# Nanobody variants against protein yffB

The target is protein yffB from Pseudomonadota: MTQIFGIKNCDTIKKAKKWLDENQVEYTFHDYRVDGLDRNWLEKTESQLGWEKLLNQRGTTFRQLSDEQKHNLDRESAIELMLSAPAMIKRPVLIHNEQYFLGFKPADYEVIFNS

The starting nanobody, numbered sequentially along its chain: EVQLVESGGRLVRTGGSLRLSCAASGRTFSVRFMGWFRQAPGKEREVVAAILVSSGKAWHADFVKGRFTISRDNAKNTVYLQMNSLKPEDTAVYYCAADRGGSATGGYDYWGQGTQVTVSS

In silico complex, binder last:
């Protein structure tokens, strides 16, 4: 079972989908902005990947946060930020056979799917 | 948290072979990738090879393909780097790393202290 999560209009999501299609992998895509973002799902995802890795701290959405918000980051505050602004969740999140992976590089997907 | 201990680094001559070992301990059930990185003096750390723990499937950087092989002991949380046809440019500190998911070639969560490999003319 293969699921990818992210935001539809992201170049990285498009590249991941293209790779999966070309390699004949059946998958579902979950768009946070269209299909919703469940707190329980995000908390589980965080437990698997870690909030520091999952939170996109290099994008414009994060950079526009107040200094206090940036200074006091922890697990709970990172989860609240990602719930309020899904663009701060690094993408794609790949769940394949109950294992969690983050981002897209062809080399990563070659290792994950061509076992 | 995961602890990583590398071993096996030493001085070898050009054309020689060497096997590095990395033992992982602690909360290793969460580790999905293990990999080898290297850093030569004055250079940035670079990924050499990685292995997906669940399948044993490996990836190798182009500059080591055909010469280095990453492998894993399925019964232990130990990975190896078999290095053949060594060249002086392979001289570096080699680091073992482990990651909870993310990426095989990206940033890793846990790092060993490194083992020195020196290849002499």

All structures and binding outcomes here are computed, and none has been tested by experiment.

1. The change G101->M, in CDR3 of the nanobody, is strongly disfavored by the calculation. G101 only grazes target L49, Y100 and F101, and with methionine there the nanobody can no longer be placed reliably. The loop probably runs too close to the target to admit a long side chain. The starting sequence remains the working design.

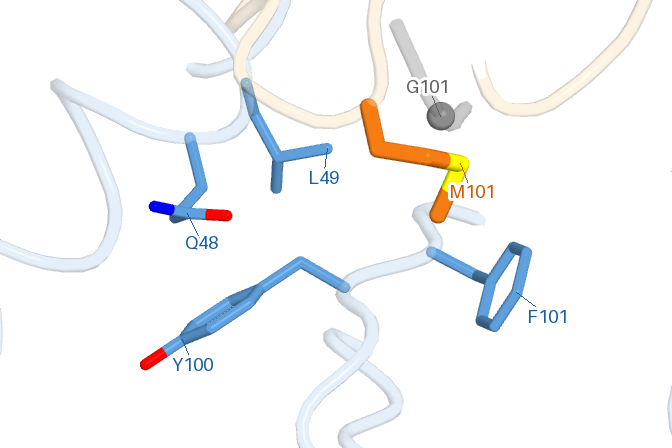
G101->M laid onto the earlier design's pose, with the old residue in gray, the new side chain in orange and target Q48, L49, Y100 and F101 in blue. Dashes in these pictures mark polar contacts in a single prediction; the description keeps to bonds found in a majority of the models.

2. K57->Y, in CDR2, is predicted to be tolerated, without clear gain. The lysine lies against target V111, N114 and S115 and hydrogen-bonds to the backbone of N114. Tyrosine keeps the packing with V111 and N114 but loses the bond, while binder S55 takes up the contact with S115. The exchange appears to be about even, and K57 stays.

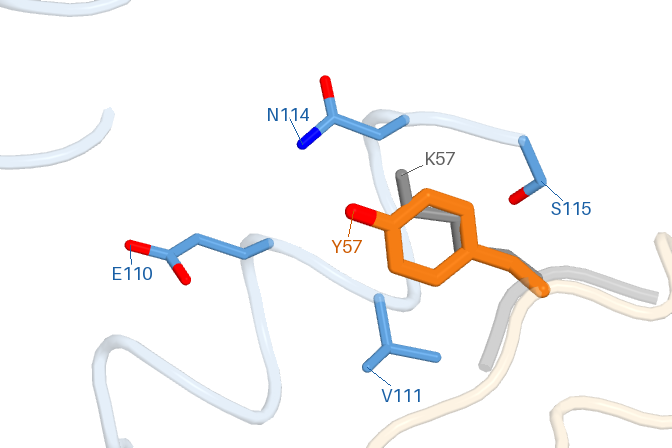
K57->Y, with target E110, V111, N114 and S115.

3. S54->L, in CDR2, is predicted to diminish binding. The serine hydrogen-bonds to target Q99, whereas the leucine candidate has no dependable binding geometry. A leucine side chain cannot form that bond, and its bulk may also crowd this polar spot. S54 is kept.

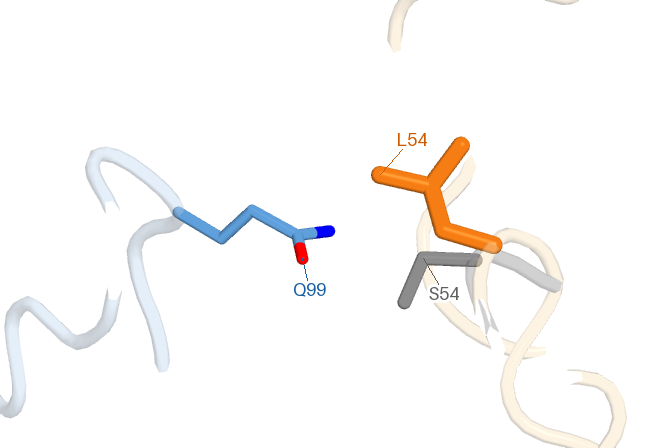
S54->L, with target Q99.

4. With A58->Y, in CDR2, the modelled interaction gets weaker. The alanine has only marginal contact with target V111, and the tyrosine complex is too uncertain to inspect. A large ring might disturb the neighboring loop, but the contacts do not establish a cause. The change is dropped.

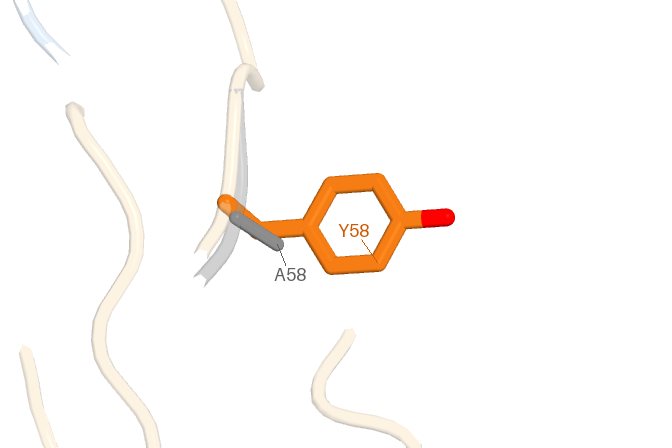
A58->Y, with no target residue near enough to be drawn.

5. G106->E, in CDR3, is predicted to boost binding. Glycine hardly reaches target K105, but glutamate packs against that lysine and forms a salt bridge with it. Binder K57 loses its packing and hydrogen bond with target N114, a cost that the new charge pair seems to outweigh. E106 enters the working design.

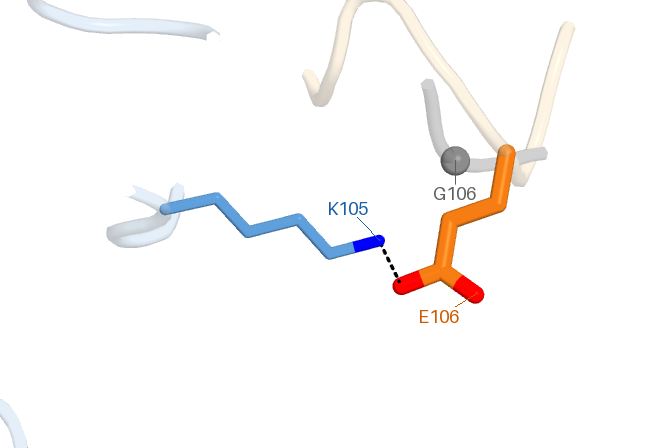
G106->E, with target K105.

6. R100->H, in CDR3, is predicted to be severely damaging. The arginine makes only glancing contact with target Q48, L49, G50 and Y100, yet the histidine candidate yields no trustworthy complex. Such light contacts do not account for so large an effect. R100 is retained.

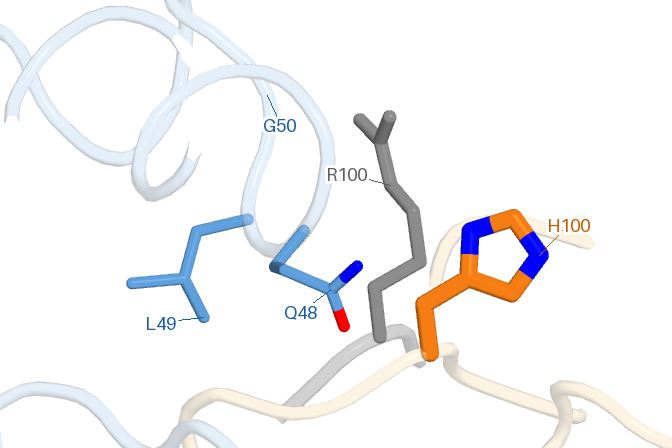
R100->H, with target Q48, L49 and G50.

7. R100->Y, at the same binder position, is heavily disfavored by the calculation. Arginine's loose fit along target Q48 to G50 again gives way to an uncertain placement. Since both rings fare poorly, the site may need the flexibility or positive charge of arginine, perhaps to support the shape of CDR3. The working design is unchanged.

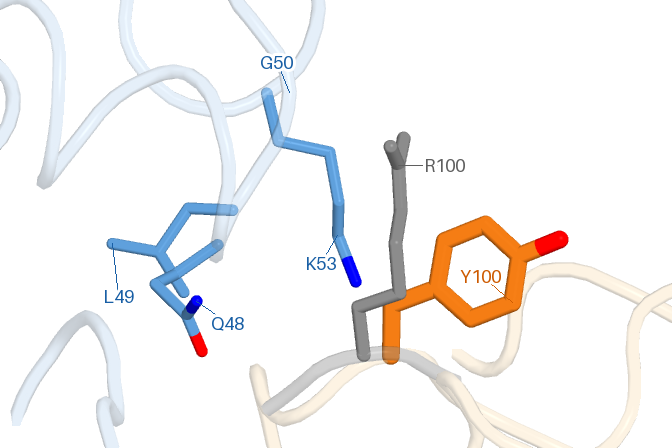
R100->Y, with target Q48, L49, G50 and K53.

8. D99->Y, in CDR3, is predicted to diminish binding sharply. The aspartate forms a salt bridge with target K53, which also pairs with binder D109. With tyrosine, the calculation finds no convincing arrangement of the two proteins. Both the lost charge and the added bulk plausibly contribute, and D99 stays.

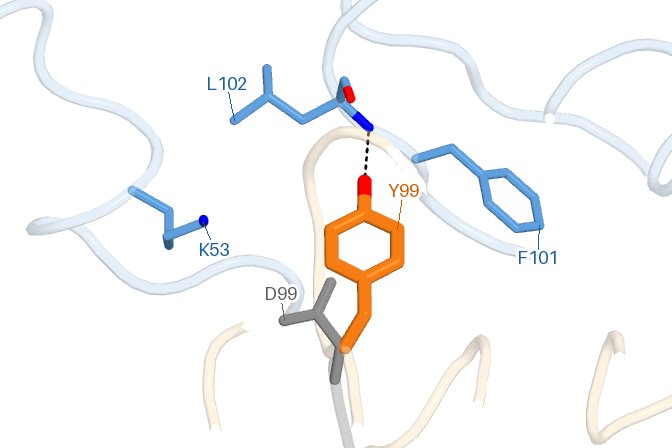
D99->Y, with target K53, F101 and L102.

9. After R32->F, in CDR1, the modelled interaction gets much weaker. The arginine rests against the aromatic target residues Y100 and F101 and hydrogen-bonds to both the side chain and backbone of target Q48. The phenylalanine candidate cannot be positioned with confidence. Its ring could supply packing but not those bonds, which suggests that arginine's polar tip matters. R32 is kept.

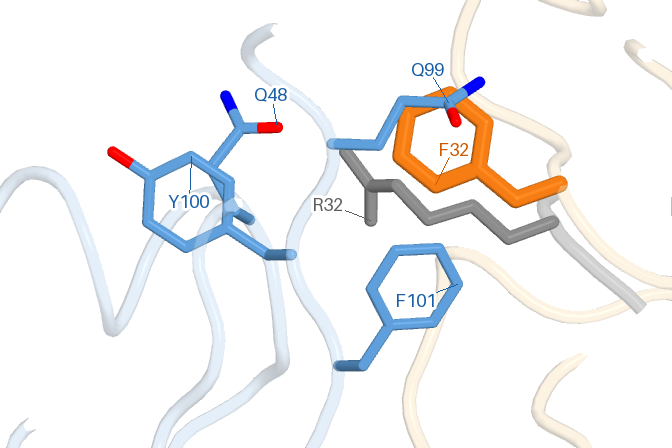
R32->F, with target Q48, Q99, Y100 and F101.

10. S30->N, in CDR1, is strongly favored by the calculation. Serine has no lasting contact with the target, whereas asparagine hydrogen-bonds to the backbone of target S47 and Q48 and packs against Q48. Its longer amide side chain appears to anchor CDR1 at the end of a target helix. Elsewhere, binder R32 trades its bond to the Q48 backbone for packing with target Q99, and at target K105 binder S103 gains packing while T105 loses a hydrogen bond. N30 joins E106 in the working design.

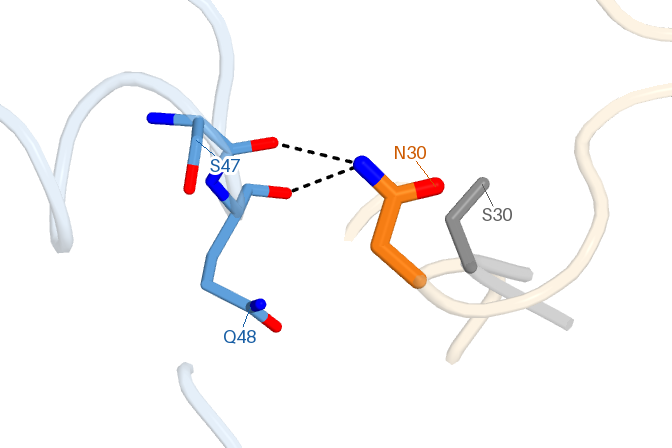
S30->N, with target S47 and Q48.

11. N30->H, at the same position, is predicted to be damaging. Histidine still lies against target Q48, but it bonds to the side chain of that residue instead of the backbone of S47 and Q48. Binder S103 also loses its packing with target K105. The comparison suggests that the backbone bonds give asparagine its value, and N30 remains.

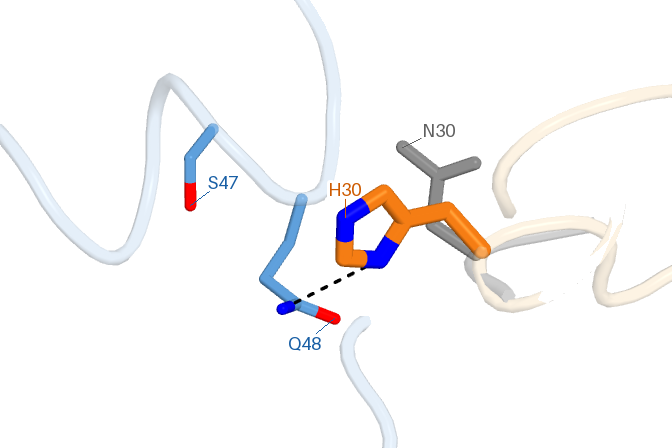
N30->H, with target S47 and Q48.

12. S54->E, in CDR2, is disfavored by the calculation. Serine's hydrogen bond to target Q99 is replaced by simple packing, and binder S103 no longer rests on target K105. Glutamate can accept hydrogen bonds, but it is probably too long to make one here. The candidate is set aside.

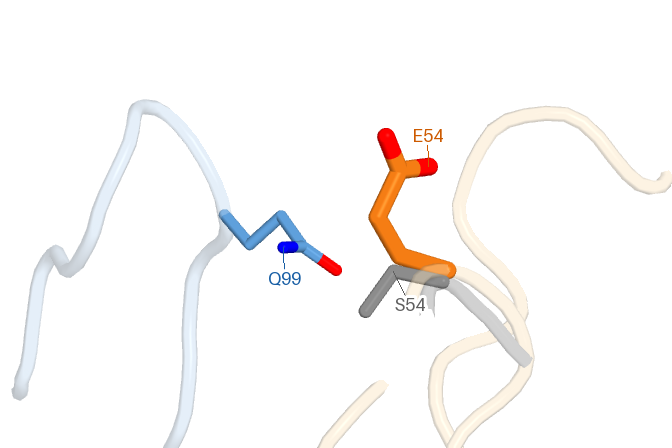
S54->E, with target Q99.

13. S54->K is predicted to diminish binding greatly. Lysine likewise touches target Q99 without bonding to it. Binder R32 shifts its packing from target Q99 to Y100 and regains its bond to the Q48 backbone, binder R100 bonds to the backbone of target L49, and binder S103 loses its packing with target K105. Hydrophobic, acidic and basic replacements all rank below serine, so small size is the likely requirement. S54 stays.

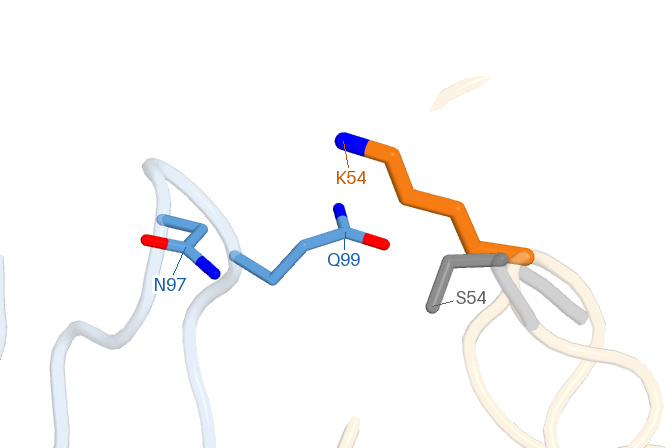
S54->K, with target N97 and Q99.

14. With L52->M, in CDR2, the modelled interaction gets far weaker. Leucine sits on the hydrophobic target residues F101 and V111, and methionine keeps both contacts and reaches I112 as well. The contacts therefore do not explain the result, although branched leucine may fit more snugly than a flexible, unbranched chain. L52 is retained.

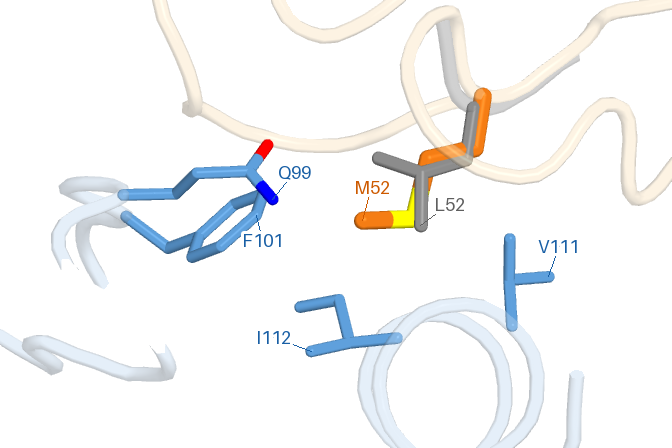
L52->M, with target Q99, F101, V111 and I112.

15. A104->L, in CDR3, is predicted to be advantageous. The backbone hydrogen bond to target D108 persists, and the larger side chain adds packing against D108 and V111, probably covering helix surface that alanine leaves open. Binder R32 gains packing with target Q48 and hydrogen bonds to the Q48 backbone and to Q99. Binder S54 gives up its own bond to Q99, and S103 its packing with target K105. L104 is carried forward with N30 and E106.

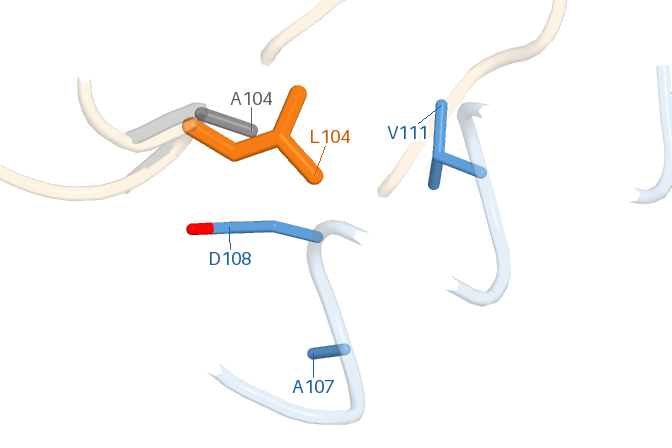
A104->L, with target A107, D108 and V111.

16. G107->N, in CDR3, leaves predicted binding essentially unchanged. Both residues hydrogen-bond to target K53 through their backbone, and the asparagine side chain adds no contact of its own, which may explain the even result. The working design keeps G107.

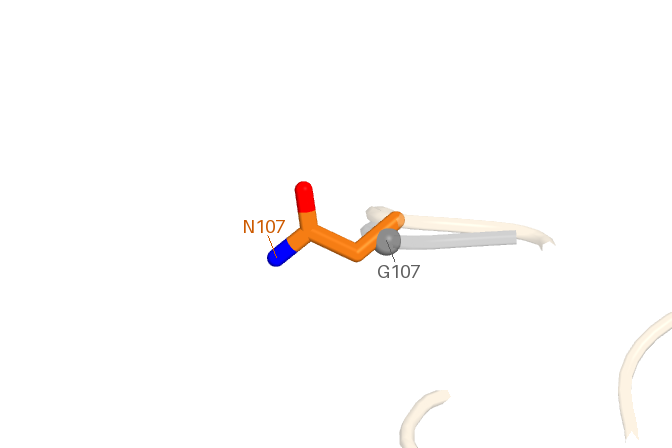
G107->N, with no target residue near enough to be drawn.

17. F29->H, in CDR1, is neutral in the calculation. Phenylalanine only brushes target S47 and Q48, and histidine makes no consistent contact. Neighboring binder N30 loses its bond to the Q48 backbone without evident penalty. Position 29 seems to contribute little directly, and F29 stays.

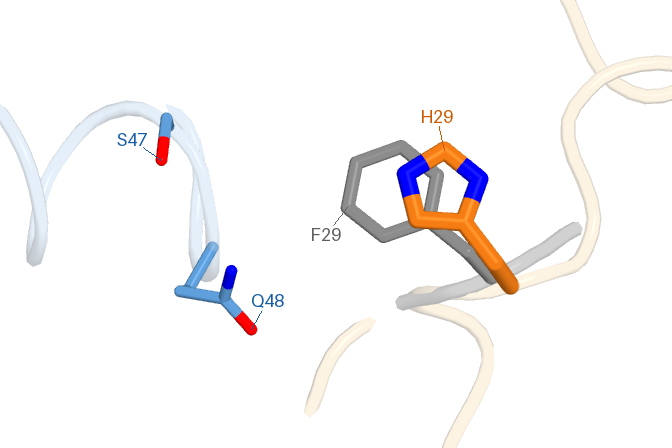
F29->H, with target S47 and Q48.

18. S55->I, in CDR2, is predicted to be tolerated but brings no benefit. In the working design the serine hydrogen-bonds to target S115, whereas isoleucine packs against target N114. One modest contact apparently substitutes for another at the target's C-terminal end. S55 is kept.

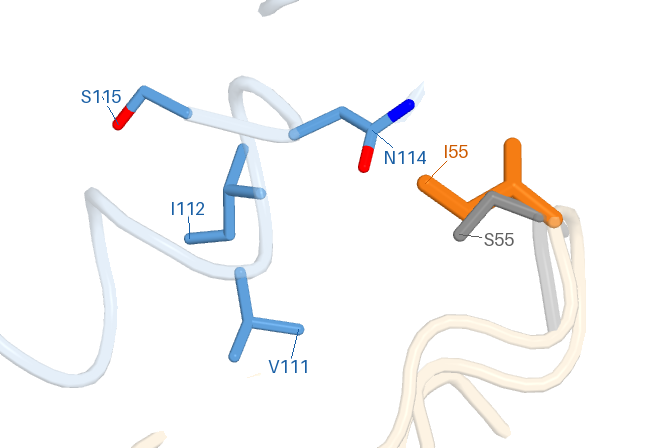
S55->I, with target V111, I112, N114 and S115.

The best design of the series combines S30->N, A104->L and G106->E. The calculation favors it far above the start and models its interface with confidence.

Its sequence is: EVQLVESGGRLVRTGGSLRLSCAASGRTFNVRFMGWFRQAPGKEREVVAAILVSSGKAWHADFVKGRFTISRDNAKNTVYLQMNSLKPEDTAVYYCAADRGGSLTEGYDYWGQGTQVTVSS

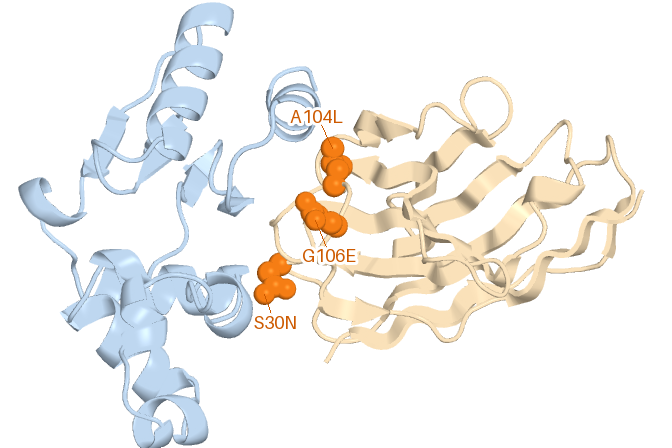
The whole final complex, with the target in pale blue, the nanobody in pale orange and the side chains that differ from the start as orange spheres.

Against yffB, the predictions favor a hydrophobic center surrounded by well-placed polar groups. Binder F33, L52 and L104 cover the patch formed by target F101, V111 and I112, with leucine preferred over methionine at 52 and over alanine at 104. Acidic side chains suit the target's lysines: binder D99 and D109 pair with K53, and E106 with K105. In CDR1, the calculation prefers an asparagine at 30 that bonds to the backbone of target S47 and Q48, and an arginine at 32 that bonds to target Q48 and Q99 while lying against Y100 and F101. CDR3 adds hydrogen bonds from S103 to target D108 and from the G101 backbone to that of target L102.

The predictions argue against aromatic replacements at binder positions 30, 32, 58, 99 and 100, and against longer side chains in place of S54 or G101. R100 and G101 are expected to be worth keeping even where their contacts look slight. Positions 29, 55, 57 and 107 appear more forgiving, although the changes tried there offer no predicted gain.